The binder covers a surface of the DNA-binding transcriptional regulator RstA, from Enterobacteriaceae, made up of a stretch of β-strand, two helices and the loops beside them.

Target sequence, possibly a single domain of the protein: MNTIVFVEDDAEVGSLIAAYLAKHDMQVTVEPRGDQAEETILRENPDLVLLDIMLPGKDGMTICRDLRAKWSGPIVLLTSPR

The binder is an antibody Fv with a heavy chain (HC) and a light chain (LC), each numbered sequentially.

Starting design: VH: QVQLKESGPGLVAPSQSLSITCTVSGFSLTSYQVNWVRQPPGKGLEWLGMIYPNGDTAYNSALKSRLSISKDNSKSQVFLKMNSLHTDDTARYYCARLFSNRLDYWGQGTTLTVSS VL: DIQMTQSPASLSASVGETVTITCRASGNIEALLAWYQQKQGKSPQLLVYYASVLEDGVPSRFSGSGSGTQYSLKINSLQPEDFGSYYCQHQSSSPATFGGGTKLEIK

This is the structural model for those sequences.
Amino acid sequence: MNTIVFVEDDAEVGSLIAAYLAKHDMQVTVEPRGDQAEETILRENPDLVLLDIMLPGKDGMTICRDLRAKWSGPIVLLTSPR
Amino acid sequence: QVQLKESGPGLVAPSQSLSITCTVSGFSLTSYQVNWVRQPPGKGLEWLGMIYPNGDTAYNSALKSRLSISKDNSKSQVFLKMNSLHTDDTARYYCARLFSNRLDYWGQGTTLTVSS
Amino acid sequence: DIQMTQSPASLSASVGETVTITCRASGNIEALLAWYQQKQGKSPQLLVYYASVLEDGVPSRFSGSGSGTQYSLKINSLQPEDFGSYYCQHQSSSPATFGGGTKLEIK
């Protein structure tokens, strides 16, 4: 497992987790926009998606549902208490 | 070990076309984006475009009508084509790998001179 | 398209001084910003990504900061090997534009 798309709108959380994973040789593309997540995931074709449920606009459950028609890789849904 | 190397014609006349090949090693083009960047003599870096793992492309808006990026995953090669060359296209052309929202490895670049 | 405005365009400083280079984005780039160093005649080299994370092997005298539309690269205790050009680049959307660059000259 080498490539991850992390869908997270909070820049502080996104950069912190992505930097941690990158130091362990995981490629993490941070996508802060829920309305761009599907396109980013299809274009990057990652080994894993980390997907925050609580996104402004298009929520993570909707993204997951829409994505499953087109992409079959593993998705981990995250809750993000703020 | 990750490497990228650009190979191009060196000198081309105006109105002709440019074709530059980026040969990569140490990573798969099915997992990583490759970006193209140029630098005119004495000037800054200009992003030209990119190709995604799935083959989709994106381009610099000002140059989009003249640019084409493609790849051959099995040969580990990315191709940049630019049509209708002007003397202003004289620059050093780089390919670079995207890793975690940054360009972590760059080729040495290849110089294109557009001159009659 | 998001434009990156980098300042200053050139800067002279002495060894041991602290310098700061800034980039302003025309829209929120969500801290998806990288800094590169380019020495005369060489390819650019990555220094900082996600606005503030140092690439492995980059000296700790380099630091990045910022959020939203405003970002900075700071070099503490400037060394002779630090002169060259510096560029910011956002990665929040396509096109992934660069700042205009800063030429750092050592007095």
């Amino acid at each position: 497992m080498n490539t991850i798309v992390f869908v997270e709108d909070d820049a502080e959380v996104g950069s912190l987790i992505a930097a941690y994973l990158a130091k362990h040789d995981m490629q993490v593309t941070v996508e802060p926009r829920g309305d761009q997540a599907e396109e980013t995931i299809l274009r990057e074709n990652p080994d894993l998606v980390l997907l925050d449920i609580m996104l402004p606009g298009k929520d993570g459950m909707t993204i997951c549902r829409d994505l499953r028609a087109k992409w079959s890789g593993p998705i981990v849904l995250l809750t993000s208490p703020r | 070990q990750v490497q990228l190397k650009e190979s191009g014609p060196g000198l081309v006349a105006p109105s002709q076309s440019l074709s530059i090949t980026c040969t990569v090693s140490g990573f798969s083009l099915t997992s990583y984006q490759v970006n193209w960047v140029r630098q005119p003599p004495g000037k800054g870096l200009e992003w030209l475009g990119m190709i995604y793992p799935n083959g989709d492309t994106a381009y610099n808006s000002a140059l989009k009508s003249r640019l084409s990026i493609s790849k051959d995953n099995s040969k580990s090669q990315v191709f940049l084509k630019m049509n209708s060359l002007h003397t202003d296209d004289t620059a050093r052309y780089y390919c670079a790998r995207l890793f975690s929202n940054r360009l972590d490895y760059w080729g040495q670049g290849t110089t294109l001179t557009v001159s009659s | 398209d998001i434009q990156m405005t980098q300042s200053p365009a050139s800067l002279s400083a002495s060894v041991g001084e602290t310098v700061t280079i800034t980039c302003r984005a025309s829209g929120n780039i969500e801290a998806l910003l990288a800094w590169y160093q380019q020495k005369q005649g060489k390819s650019p080299q990555l220094l900082v990504y996600y606005a503030s994370v140092l690439e492995d092997g980059v000296p700790s005298r380099f630091s990045g900061s910022g959020s939203g539309t405003q970002y900075s690269l700071k070099i503490n205790s400037l060394q002779p090997e630090d002169f060259g050009s510096y560029y910011c680049q956002h990665q929040s959307s396509s096109p992934a534009t660069f700042g205009g660059g800063t030429k750092l000259e050592i007095k």

Each trial applies one mutation to the baseline, the best design up to that point. All structures and binding effects here are computed, and only experiments could confirm them.

Trial 1 is HC N101F, in CDR-H3. The asparagine lies against target T29 and hydrogen-bonds to the backbone of target V30. Predicted affinity falls sharply. The variant has no reliable docked structure, so its contacts are unknown. Phenylalanine cannot supply the side-chain hydrogen bond, and its ring may be too bulky beside the strand.

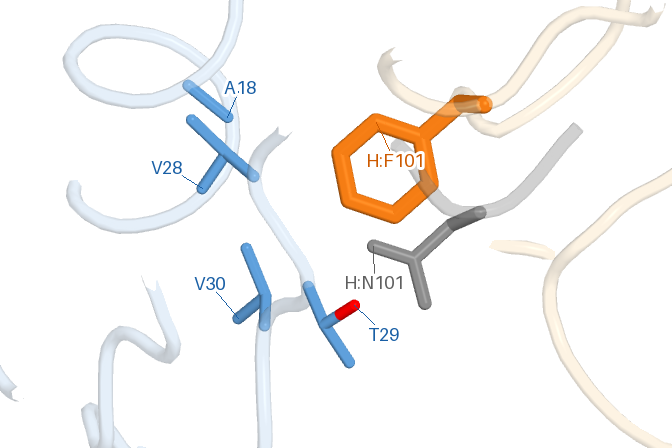
HC N101F, with the old side chain in gray, the new one in orange, and target A18, V28, T29 and V30 in blue. These views use one predicted model apiece and draw its polar contacts as dashes; the text counts only contacts that most of the models share.

Trial 2, HC P53R, replaces a CDR-H2 proline that rests on target E44. The mutation is predicted to be deleterious. Arginine hydrogen-bonds to target T3 and the backbone of target E44 and N45, and HC Y52 gains a bond to target R43. However, HC N54 loses its backbone-to-backbone bond with that arginine, suggesting that proline helps hold the loop in shape.

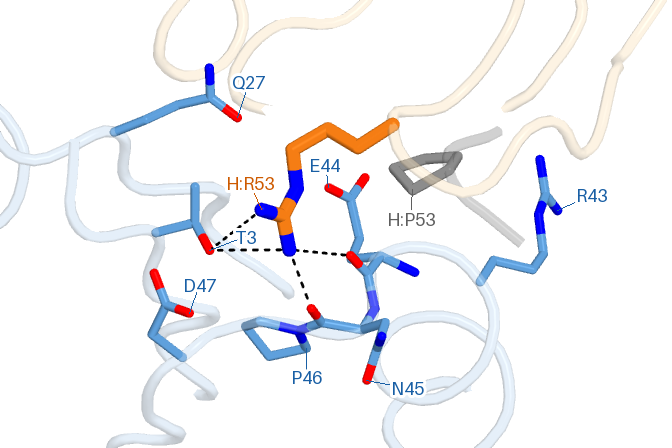
HC P53R with target T3, R43, E44 and N45.

In trial 3, HC Y52D changes the CDR-H2 tyrosine lying against target R43. Predicted binding is much weaker, and the complex cannot be modelled with certainty. Although aspartate complements arginine in charge, it probably cannot replace the broad contact of an aromatic ring.

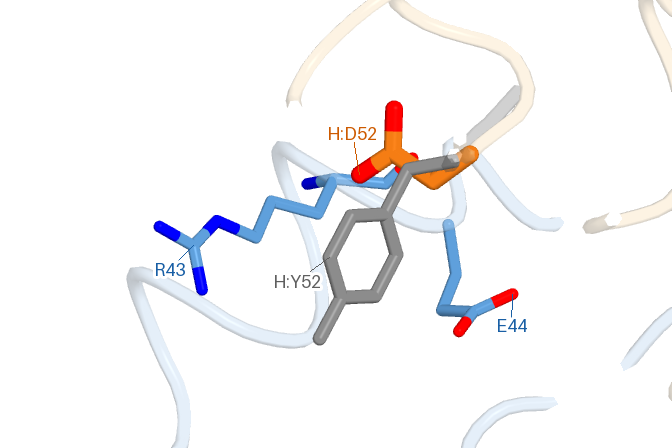
HC Y52D, overlaid on the earlier design's pose, with target R43 and E44.

Trial 4 is LC Y50E, in CDR-L2. This tyrosine touches target S15, A18 and V30 and hydrogen-bonds to the backbone of target V28. The variant is far inferior by the score, with no dependable binding geometry. The ring spans a largely nonpolar patch between helix and strand, where burying a carboxylate would likely be costly.

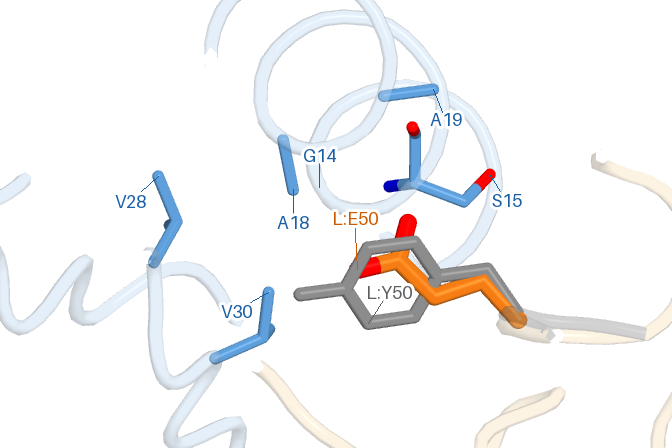
LC Y50E, overlaid on the earlier design's pose, with target S15, A18, V28 and V30.

Trial 5, HC N101I, returns to the asparagine that meets target T29 and the backbone of target V30. It is predicted to weaken binding, and the variant's placement is uncertain. Isoleucine is smaller than phenylalanine but equally nonpolar, which points to the missing hydrogen bond as a shared problem.

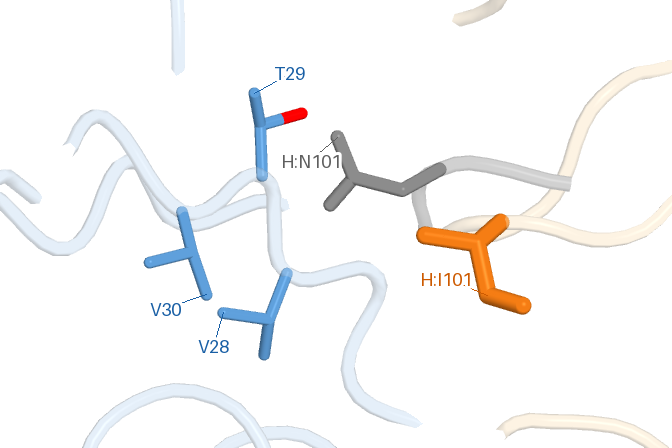
HC N101I with target V28, T29 and V30.

In trial 6, HC D56R replaces a CDR-H2 aspartate that touches target R43 and forms a salt bridge with it. Predicted affinity falls steeply, and no trustworthy arrangement of the complex emerges. The charge reversal presumably turns attraction into repulsion between two arginines.

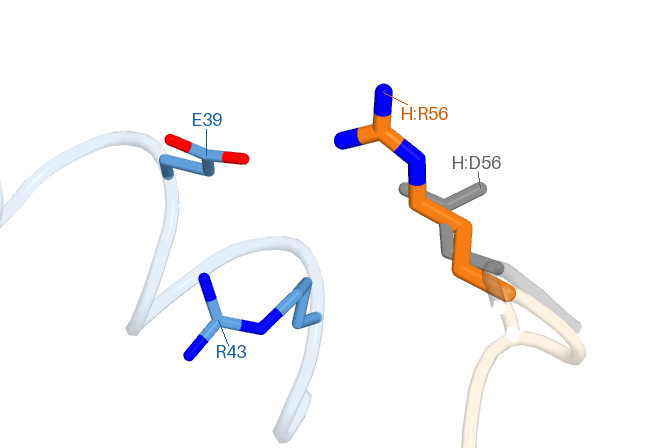
HC D56R with target E39 and R43.

Trial 7 is HC L98Y, at a CDR-H3 leucine that only grazes target Q27. The variant is inferior by the score, and how it docks is unclear. The contacts do not explain this, though a larger ring might disturb the loop.

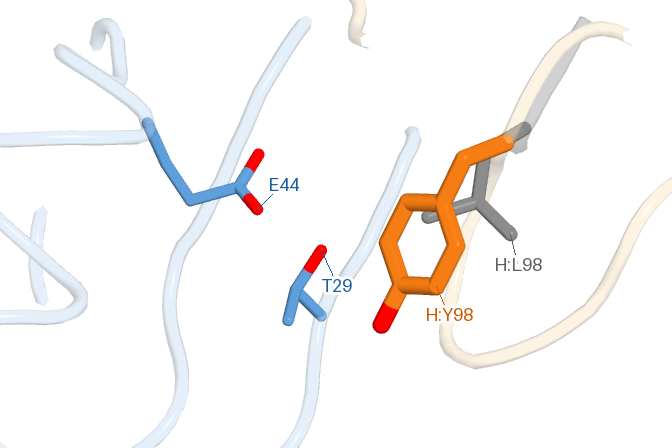
HC L98Y with target T29 and E44.

Trial 8, HC P53A, puts a small residue in place of the proline resting on target E44. Predicted binding is weaker. Alanine makes only glancing contact with target R43 and E44. Since both a long and a short replacement fare worse, proline's fit and backbone rigidity probably matter here.

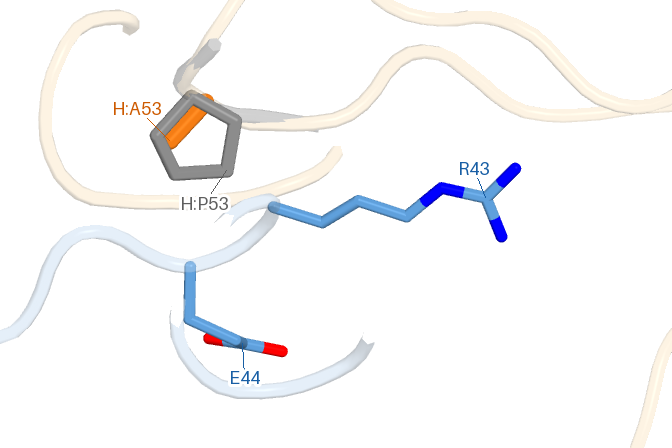
HC P53A with target R43 and E44.

In trial 9, LC A31N changes a CDR-L1 alanine that just brushes target A11. The mutation is predicted to be beneficial, and the variant becomes the baseline. Asparagine settles against target A11 and hydrogen-bonds to target E12. Elsewhere, HC S100 gains a bond to the backbone of target M26, and its own backbone bonds to target Q27. The longer, polar side chain seems to reach a helix surface that alanine leaves mostly unused.

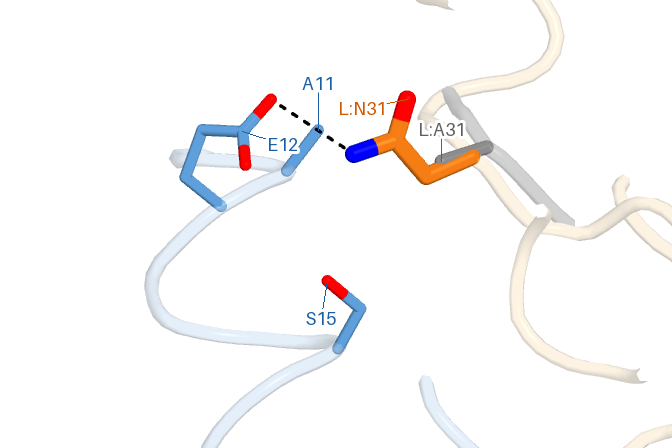
LC A31N with target A11, E12 and S15.

Trial 10, HC D56G, removes the side chain that forms the salt bridge with target R43. Predicted affinity falls. Glycine keeps no lasting contact with the target, and HC S100 loses its bond to target Q27, although HC Y52 picks up one to target R43. Removing the negative charge and reversing it both cost, which suggests that the ion pair contributes.

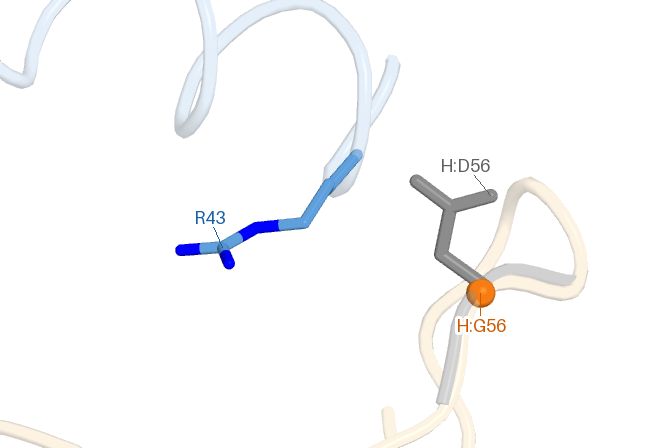
HC D56G with target R43.

Trial 11 repeats HC P53R on the baseline carrying LC N31, where the proline still sits against target E44. It is predicted to weaken binding here too. Arginine again bonds to target T3 and the backbone of target E44 and N45. HC S31 and LC Y50 gain bonds to the target strand, while HC S100 loses those to target M26 and Q27. In both backgrounds, arginine's new bonds come at the expense of existing ones, perhaps because the binder shifts to accommodate it.

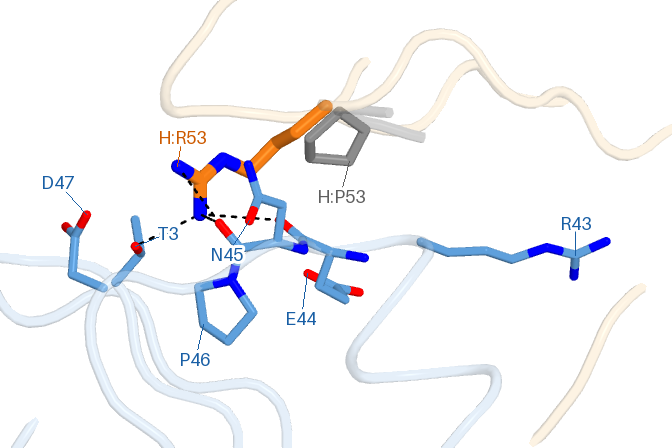
HC P53R with target T3, E44, N45 and P46.

Trial 12 is HC N101Q. In this baseline, the asparagine's contact is its hydrogen bond to the backbone of target V30. Predicted affinity rises greatly, and the mutation is carried forward. Glutamine keeps that bond and also lies against target T29 and V30. HC Q33 gains contact with target E44, HC N54 with target L42, and LC Y50 bonds to the backbone of target V28. HC S100 and LC N31 lose some close packing. The extra methylene probably improves the fit while preserving the amide that phenylalanine and isoleucine lack.

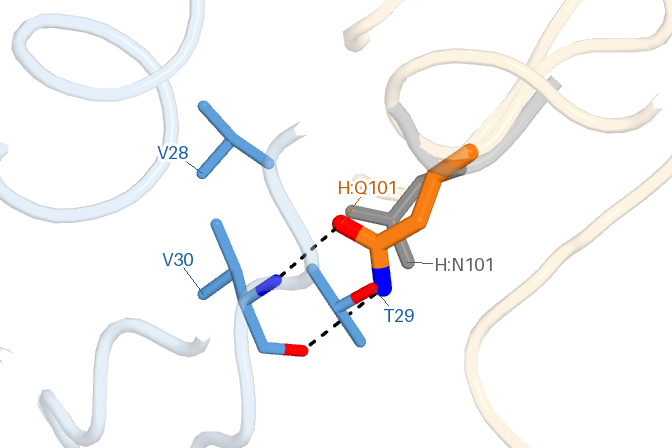
HC N101Q with target V28, T29 and V30.

Trial 13, HC S100N, alters a CDR-H3 serine that hydrogen-bonds to the backbone of target M26 and V28 and, through its own backbone, to target Q27. The mutation is predicted to be deleterious. Asparagine keeps the bonds to target Q27 and V28 but trades target M26 for the backbone of target A18. LC N31 regains target A11, while HC Y52, N54 and F99 lose contact with target E44, L42 and D25, respectively. The larger side chain may push the heavy chain out of its close fit.

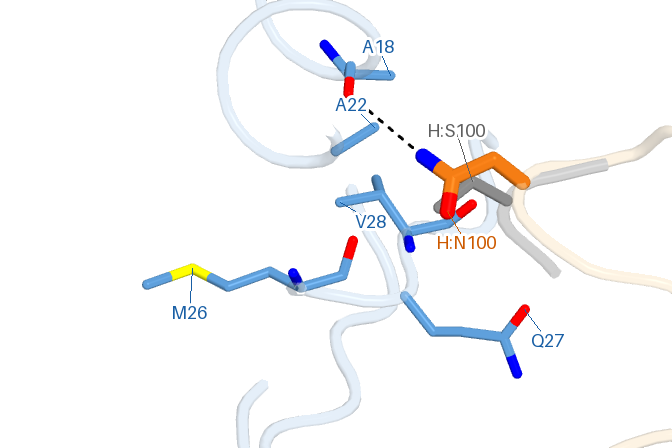
HC S100N with target A18, M26, Q27 and V28.

In trial 14, HC Q101K replaces the glutamine that lies along target T29 and V30 and bonds to the latter's backbone. Predicted binding is far weaker, and the model yields no credible docking. Lysine can donate hydrogen bonds, but its charge is probably costly to bury against the strand. Of the side chains tried here, the predictions favor only neutral amides.

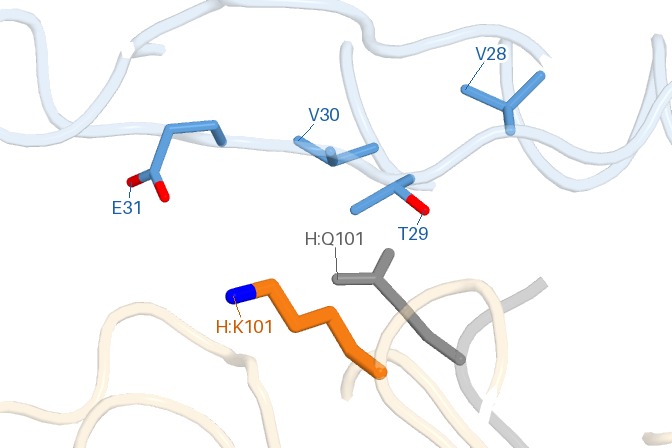
HC Q101K with target T29, V30 and E31.

Trial 15 is LC E30Y, at a CDR-L1 glutamate touching target A11 and P32. The variant is superior by the score and takes over as the baseline. Tyrosine rests on target P32, while neighboring LC N31 regains contact with target A11 and gives up its bond to target E12. Aromatic rings pair well with proline, which may explain the gain, as may removing a negative charge near target D9 and E12.

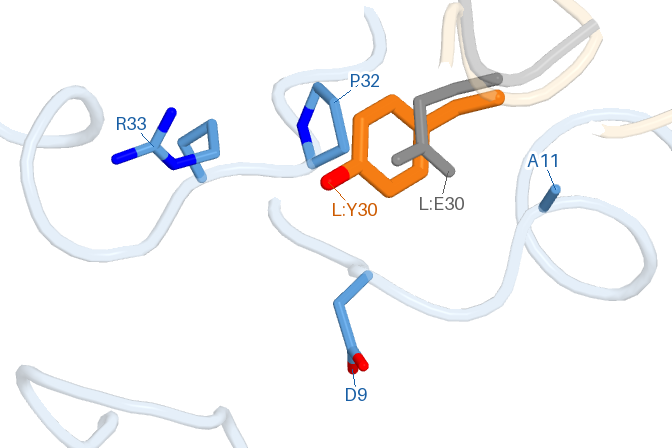
LC E30Y with target D9, A11, P32 and R33.

Trial 16, LC D56S, changes a CDR-L2 aspartate that forms a salt bridge with target K23. It is predicted to be roughly neutral, so the baseline stands. Serine has no persistent target contact, and the bond from the LC L54 backbone to target K23 also disappears. These interactions may be too exposed to water to contribute much.

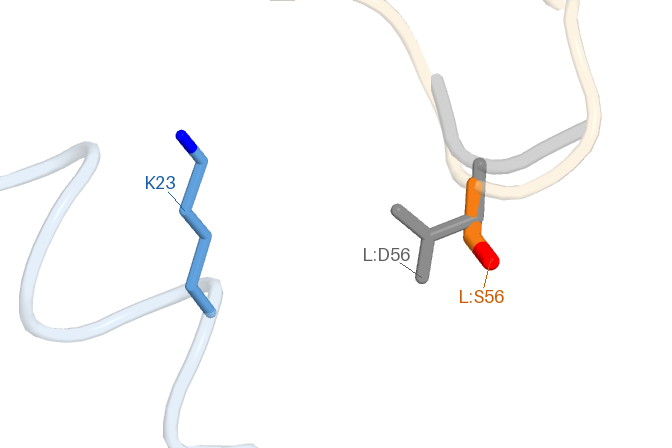
LC D56S with target K23.

The best design overall is HC N101Q + LC E30Y + LC A31N. Its predicted binding is much stronger than that of the starting design, and its interface is modelled with confidence.

Final design: VH: QVQLKESGPGLVAPSQSLSITCTVSGFSLTSYQVNWVRQPPGKGLEWLGMIYPNGDTAYNSALKSRLSISKDNSKSQVFLKMNSLHTDDTARYYCARLFSQRLDYWGQGTTLTVSS VL: DIQMTQSPASLSASVGETVTITCRASGNIYNLLAWYQQKQGKSPQLLVYYASVLEDGVPSRFSGSGSGTQYSLKINSLQPEDFGSYYCQHQSSSPATFGGGTKLEIK

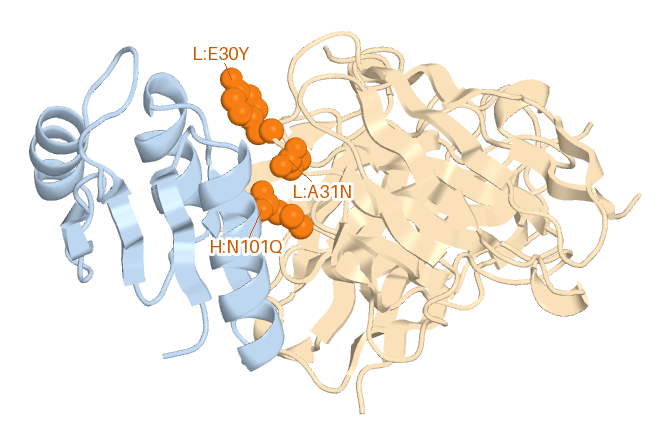
The whole final complex, with the target in pale blue, the binder in pale orange, and side chains that differ from the start as orange spheres.

Against this target, the predictions favor a binder that hydrogen-bonds to the backbone from target M26 to V30. That calls for a small serine at HC 100 and a neutral amide at HC 101, preferably glutamine. Around target R43 and E44, they favor an aromatic ring at HC 52, proline at HC 53 and a negative charge at HC 56. On the light chain, they favor tyrosine at LC 50 over the patch around target A18, tyrosine at LC 30 against target P32, and asparagine at LC 31 beside target A11, where it bonds to target S15 in the final model. The salt bridge from LC D56 to target K23 appears dispensable.

The predictions disfavor nonpolar or positively charged side chains at HC 101, larger ones at HC 98 and HC 100, and acids in place of HC Y52 or LC Y50. They also argue against removing or reversing the charge at HC 56, and against replacing HC P53, even with a residue that forms more hydrogen bonds of its own.